The target was a bacterial protein of the PIN family, the putative toxin component of a toxin-antitoxin system.

Target sequence: MRVVLDSNVLIAAFATRGLCESLVEVCLSDHEIILSEHLLSEVQRNLTVKIRLPIGIIQDIISLLRDRGTLMVPDFVGEDACRDADDIPILGLAQAASADCIVTGDKDLLVVGRFGTIPIYSPRMFADSLRQEKASNQAAQSDSQGCRVLKNRGD

Starting binder, the first reference: QPLSESELFSRSAREFRRFLIDEYGIPEDAVYKPDGSYIAYMEFLNSDEDITLLEFLRRNGYVQ

Here is the predicted structure of the unmutated complex.
Amino acid sequence: MRVVLDSNVLIAAFATRGLCESLVEVCLSDHEIILSEHLLSEVQRNLTVKIRLPIGIIQDIISLLRDRGTLMVPDFVGEDACRDADDIPILGLAQAASADCIVTGDKDLLVVGRFGTIPIYSPRMFADSLRQEKASNQAAQSDSQGCRVLKNRGD
Amino acid sequence: QPLSESELFSRSAREFRRFLIDEYGIPEDAVYKPDGSYIAYMEFLNSDEDITLLEFLRRNGYVQ
């Protein structure tokens, strides 16, 4: 899948053990993370200003994301596409990449639920979508272990 | 020998979490509490409030 992860989902993946960590690991190995220079600068700004993380750790995080992600230039999206203008660039990125989904914790985006044909997921909703996809593939190739936690959602 | 991508991610995440413990006193087991701890981080990062992370965590009962 081509996945647009918002800056705060990316930050949470490094900051805490759990669902976002597991989802980013899966994306790094099995999917395509779509990024823009704007999205990377937002990650860097939040880590610098809000968290005050040491520059060496910030540089390592940004370098990893840049080396592993697919950098794209967002399409222009009209200001009326969402209520918060700060969300316009992530919608433009998803459109430019023909992303399969947007993953966000932003309640304003989640209420909209979709941008054109592109679903907007919470981290949990994205984990559910991945589990459904893997269950279909494993039913074709190998048995499930008889346990429905085969995706290890990381609660 | 160069680190794999998974090893680079894990190292950066450990360093980040270590910084949170050392500078903010966030207990490592706060990550394993009900999803509330995890949700609080997301709410802080999405928040427009002009407060520090420490102030937010104290307000929501995650640290003293």

All structures and binding effects described here were computed, not measured.

Design 1 combined E5I and F16L. Binder E5 had formed a salt bridge with target R68, while F16, also in helix 1, had sat among the target's I11, F14, A15, L47, I51, L53 and I61. This binder was predicted to bind more weakly than the reference. It could not be placed reliably on the target. Leucine may have underfilled the hydrophobic pocket, though neither mutation was tested alone.

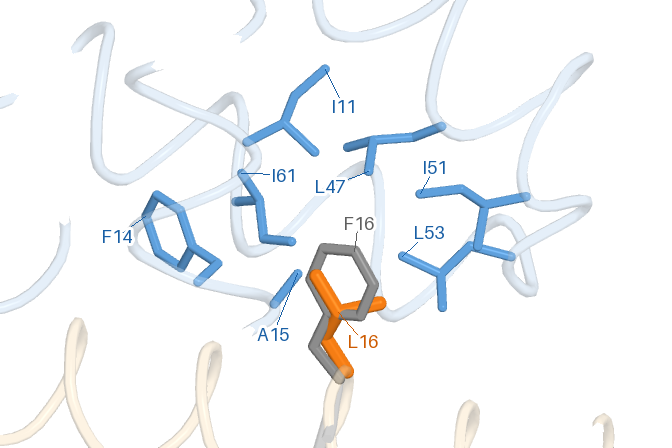
F16L among target I11, F14, L47, I51 and I61, with the old side chain gray, the new one orange and target residues blue. Here and below, any dashes link polar atoms that lie close in one sampled model; the text counts only contacts that most of the models share.

Design 2 carried A13S, at a helix 1 alanine that had rested against target F14. The modelled complex stayed about as stable as before. Serine kept that contact, probably because it takes up little more room.

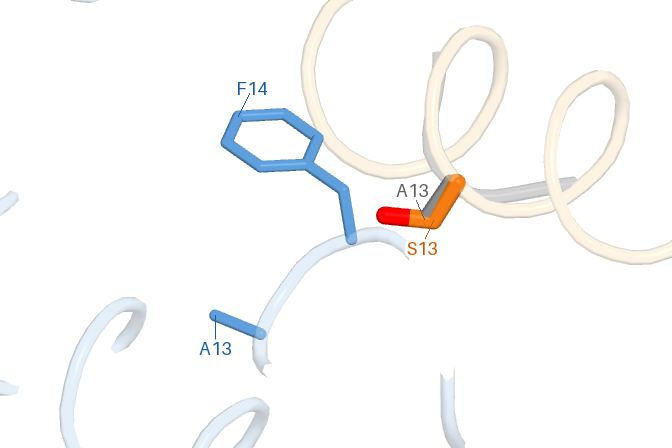
Binder A13S beside target A13 and F14.

Design 3 introduced F9Y in helix 1, where the ring had touched target A13, F14, E21, V24, L28 and L64. The computed verdict was an equivalent binder. Tyrosine kept these neighbours, reached target E25 and hydrogen-bonded to the backbone of target A13. The new bond may only have repaid the cost of taking the hydroxyl out of water.

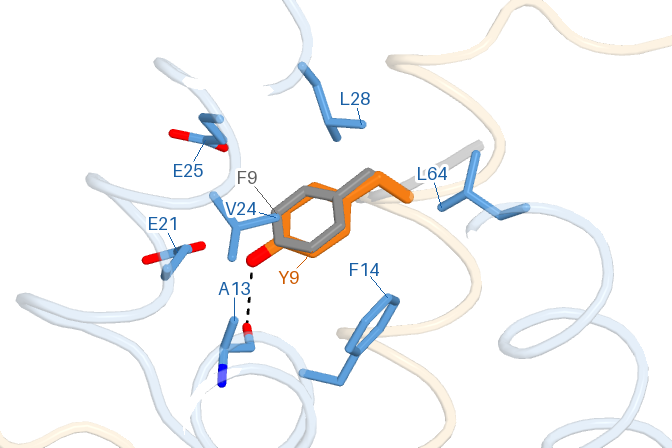
F9Y among target A13, F14, E21, V24, E25, L28 and L64.

Design 4 paired F9L, at the same ring, with Y38S in helix 3. Y38 had lain against target T16, L19 and C20 and hydrogen-bonded to the L19 backbone. Predicted binding trailed far behind that of the reference. No dependable pose emerged. Removing two aromatic rings plausibly cost too much packing, but their shares could not be separated.

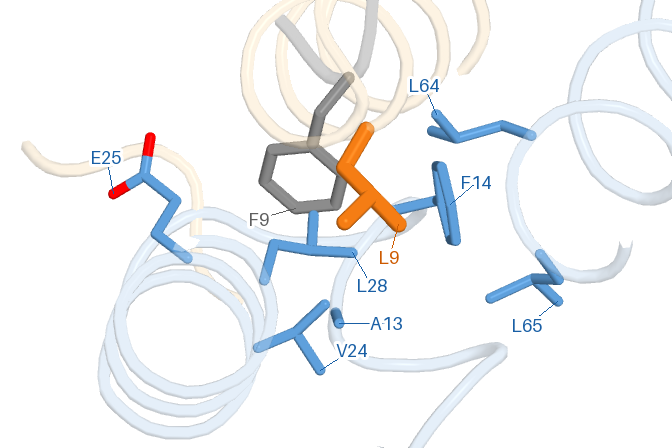
F9L, overlaid on the reference pose, near target F14, V24, L28 and L64.

Design 5 made the single mutation F16Y, in the pocket lined by target I11, L47, I51 and I61. This binder was expected to bind more weakly than the reference. Its placement was uncertain, but a hydroxyl would probably find no partner in such oily surroundings.

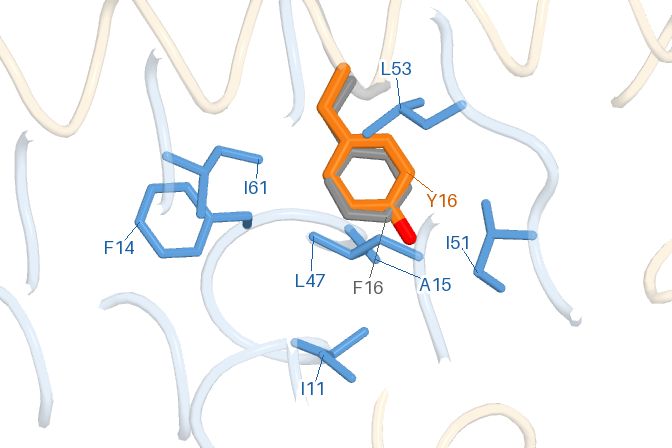
F16Y among target I11, F14, A15, L47, I51, L53 and I61.

Design 6 joined F16L in that pocket to R17P. Binder R17 had touched target A15, T16 and R17 and formed a salt bridge with target E21. With these mutations, the modelled complex weakened greatly. It had no trustworthy pose. Proline, which lacks a backbone NH, probably disrupted helix 1, compounding any loss in the pocket.

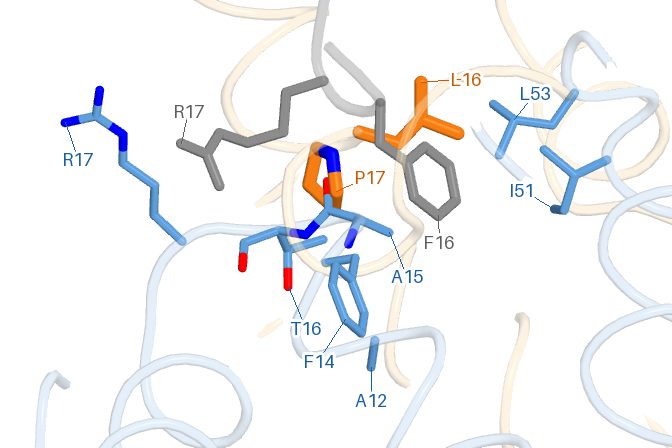
Binder F16L and R17P, overlaid on the reference pose, near target F14, A15, T16, R17 and I51.

Design 7 carried F19Y, at a helix 1 ring that had covered target R52, L53 and P54. The prediction was for an equivalent binder. Tyrosine stayed against L53 and P54 and hydrogen-bonded to the R52 backbone, suggesting that this site could accommodate a hydroxyl.

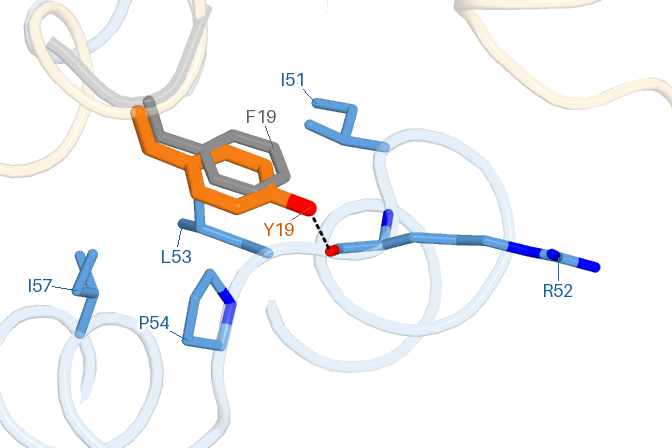
F19Y beside target R52, L53 and P54.

Design 8 combined A13L, facing target F14, with V31L in helix 2, where valine had touched target T16. Computed binding fell short of the reference. With no reliable pose, contacts could not show which leucine was responsible, or why.

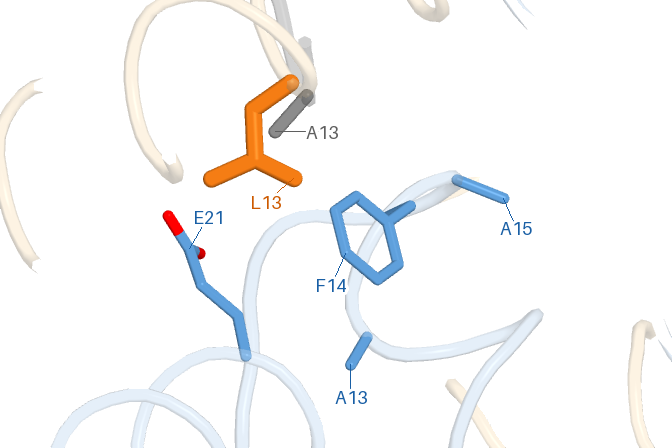
Binder A13L near target A13, F14, A15 and E21.

Design 9 brought together Y24Q and E28D. Y24 in helix 1 had hydrogen-bonded to the backbone of target I51, and E28 in helix 2 had formed a salt bridge with target R17. This binder was predicted to bind far more strongly, and it became the reference. Glutamine kept the hydrogen bond, whereas aspartate made no lasting contact. Binder R17 gained hydrogen bonds to the backbone of target A13, F14 and T16, while binder L45 lost its backbone bond to target K50. Helix 1 may have seated better, though neither mutation could be credited alone.

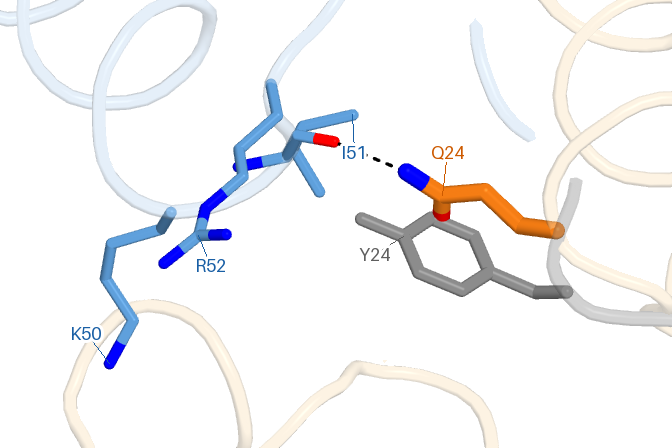
Y24Q beside target K50, I51 and R52.

Design 10 added Y41V in helix 3, where tyrosine had leaned on target A15 and T16. Owing to this mutation, the modelled complex strengthened, and V41 was carried forward. Valine touched target A12 and A15. Binder S37 and M42 reached target T16 and C20, respectively, and L45 regained its bond to target K50. A wholly nonpolar side chain probably suited this alanine patch better.

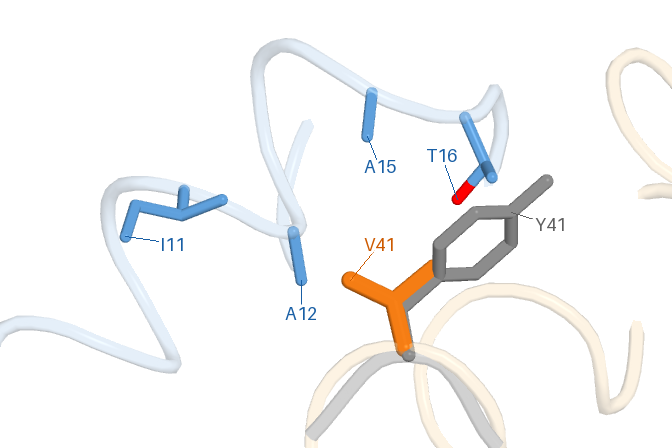
Y41V near target I11, A12, A15 and T16.

Design 11 combined E5P and F9L, replacing the salt bridge partner of target R68 and the ring that had spanned target F14, V24, L28 and L64. The computed verdict was a binder on a par with the reference. Proline touched target L28, and leucine kept the ring's neighbours except target A13 and L64. Proline was perhaps tolerated because it lay near the start of the helix. The result also pointed to Y38S as the likelier problem in design 4.

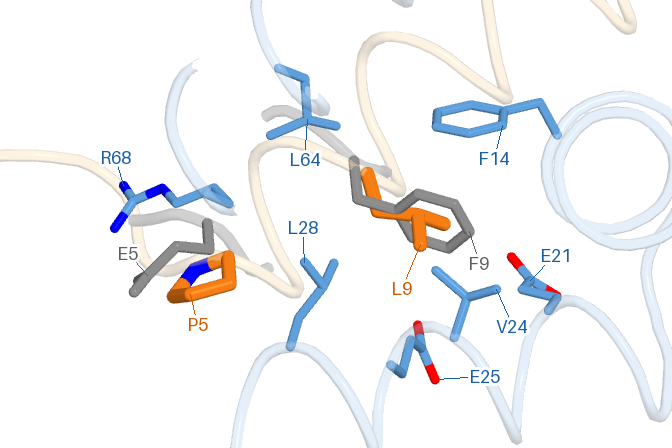
F9L and E5P near target F14, V24, L28, L64 and R68.

Design 12 changed helix 3 with Y38M and F44S. Y38 had contacted target L19 and C20, and F44 had lain across target K50 and I51. Predicted binding fell far below that of the reference. The binder shifted, with methionine moving to target A15 and T16 and serine keeping only a backbone hydrogen bond to K50. One or both rings probably helped hold the binder in position.

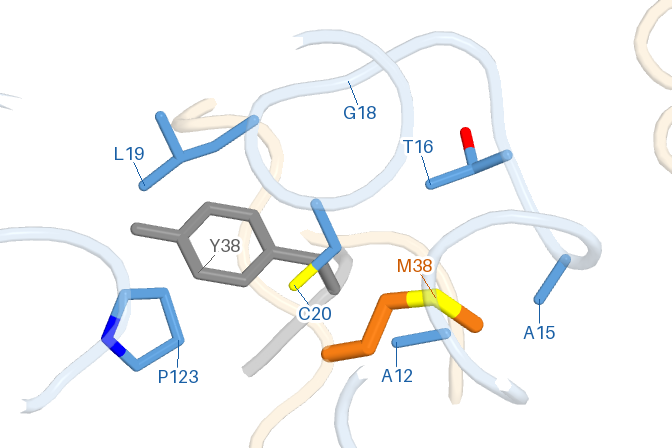
Y38M near target A15, T16, L19 and C20.

Design 13 paired A13E, facing target F14, with E49D, at a loop residue that had only grazed target K50. This binder was expected to bind about as strongly as the reference. Glutamate kept the F14 contact and met target E21 despite their like charges, while D49 remained peripheral. Position 13 apparently had room for a flexible side chain.

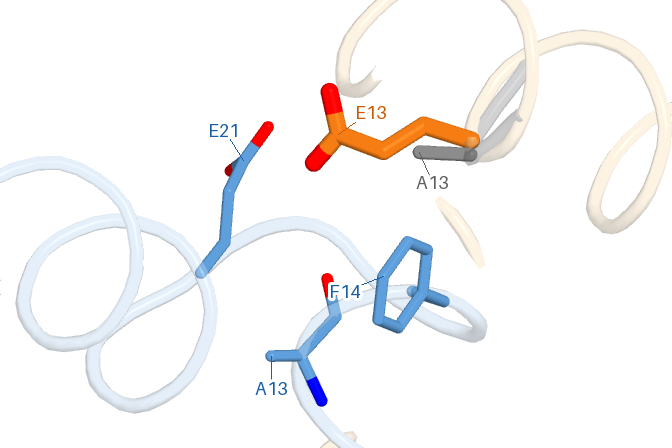
Binder A13E beside target A13, F14 and E21.

Design 14 made F44I alone, at the ring lying over target K50 and I51. With this mutation, the modelled complex weakened sharply. Isoleucine kept the backbone bond to K50 but lost the packing. Although new contacts formed around target K50 and R52, binder R17 lost its hydrogen bonds to the target backbone. A shorter, branched side chain apparently could not replace the ring, with effects reaching helix 1.

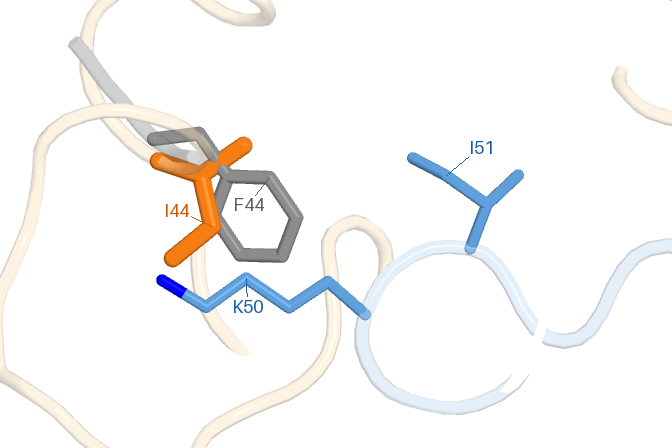
F44I beside target K50 and I51.

Design 15 combined S12A in helix 1 and S37M in helix 3, whose serines had touched target F14 and T16, respectively. The prediction was an improved binder, which became the reference. Alanine stayed against F14, methionine only brushed T16, and binder L45 lost contact with target K50. Both replacements favor helices more than serine does, and alanine suits an aromatic neighbour, so either could have helped.

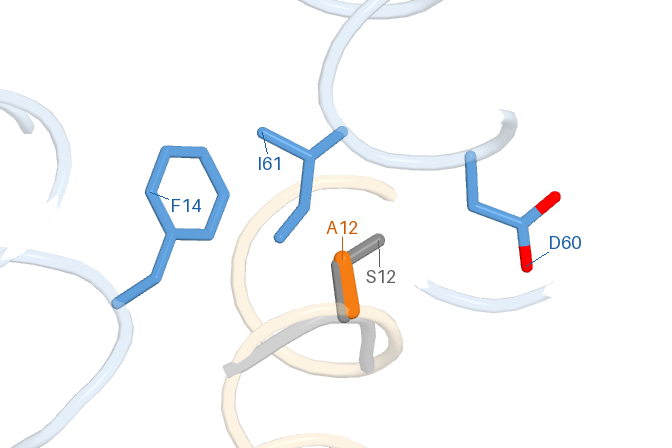
S12A near target F14, D60 and I61.

Design 16 carried P34Q and V41F. The loop proline had skimmed target R17 and G18, and valine had touched target A12 and A15. Computed binding resembled that of the reference. Glutamine found no steady partner, while phenylalanine reached target I11, A15 and I51. Since a ring fitted here, the earlier tyrosine's drawback may have been its hydroxyl more than its bulk.

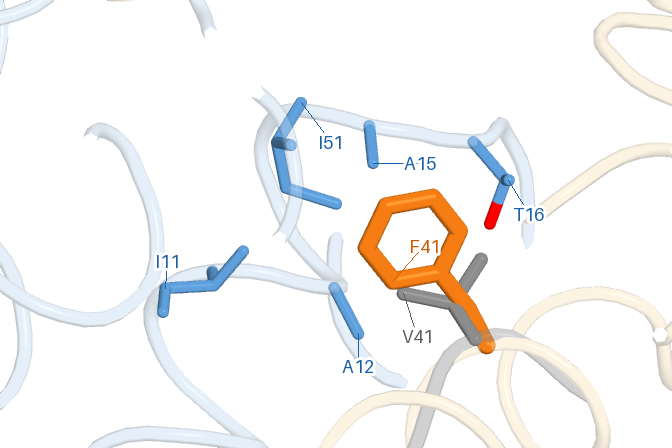
V41F among target I11, A12, A15 and I51.

Design 17 joined the reversion Q24Y to N46K in helix 3. Q24 had hydrogen-bonded to the backbone of target I51, and binder N46 to target N8. This binder was predicted to bind less strongly than the reference. Tyrosine kept the I51 bond, and lysine traded the N8 bond for a salt bridge with target D106. A preference for glutamine at 24 would agree with design 9, but the lysine could equally have been responsible.

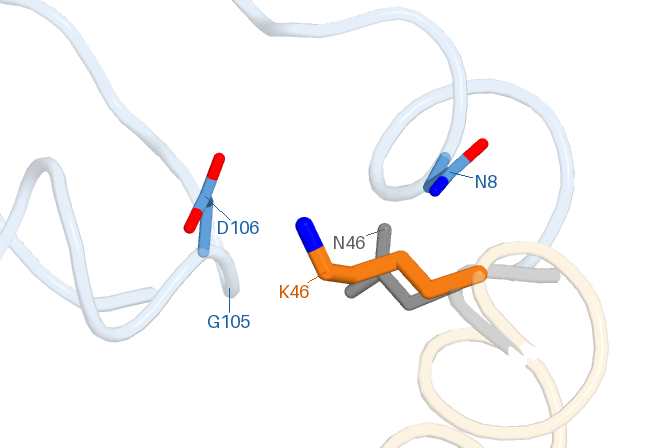
Binder N46K near target N8, G105 and D106.

Design 18 combined E5D and R17G. E5 had touched target L28 and paired with target R68, while binder R17 had bonded to target E21 and the backbone of target A13, F14 and T16. The modelled complex held about as well as before. Aspartate kept the R68 salt bridge, glycine made no persistent contact, and binder F19 and Y38 picked up target R52 and P123, respectively. The arginine's bonds may have been offset by repulsion from target R17. This also suggested that proline, more than the missing arginine, had mattered at that position in design 6.

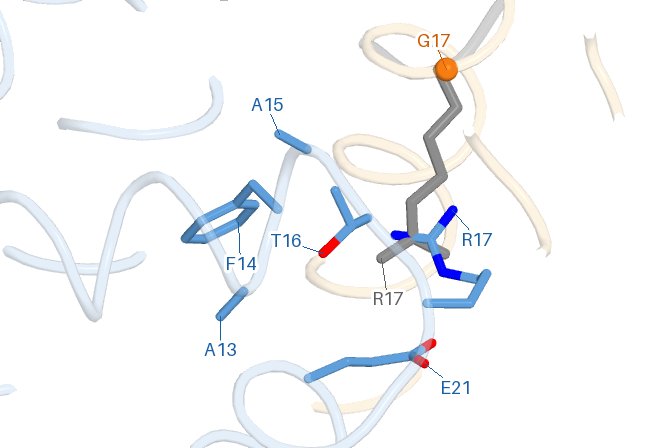
Binder R17G near target A13, F14, T16, R17 and E21.

The best overall was design 15, which carried S12A, Y24Q, E28D, S37M and Y41V and was predicted, with a confidently modelled interface, to bind far better than the start.

Its sequence: QPLSESELFSRAAREFRRFLIDEQGIPDDAVYKPDGMYIAVMEFLNSDEDITLLEFLRRNGYVQ

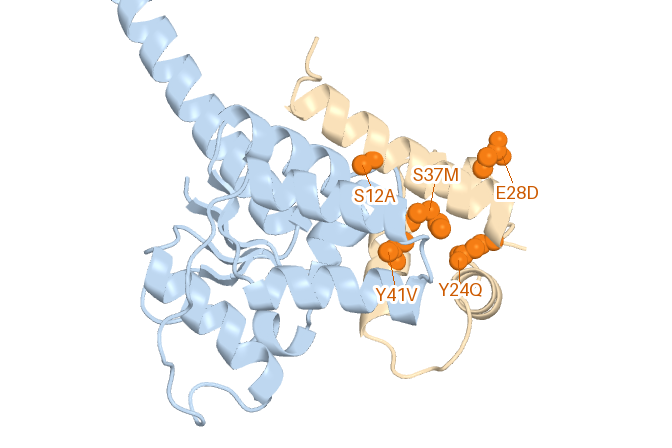
The whole final complex, with the target pale blue, the binder pale orange and side chains that differ from the start as orange spheres.

The predictions favored a binder held by hydrophobic side chains on helices 1 and 3. The clearest preferences were for phenylalanine at 16, in the pocket around target I11, L47 and I61, and at 44, over target K50 and I51. Tyrosine at 38, against target L19 and C20, probably mattered too, although it was only changed in pairs. Position 41 did best with a nonpolar residue, valine or phenylalanine. Q24 with D28 and A12 with M37 were each favored as a pair. Binder position 9 accepted phenylalanine, tyrosine or leucine, 19 accepted either aromatic residue, and the salt bridges from 5 and 17 appeared dispensable.

The predictions disfavored a hydroxyl at 16 and loss of the ring at 44. On the weaker evidence of paired mutations, they also argued against leucine at 16, proline at 17, serine or methionine at 38, leucines at 13 and 31 together, and tyrosine at 24 combined with lysine at 46.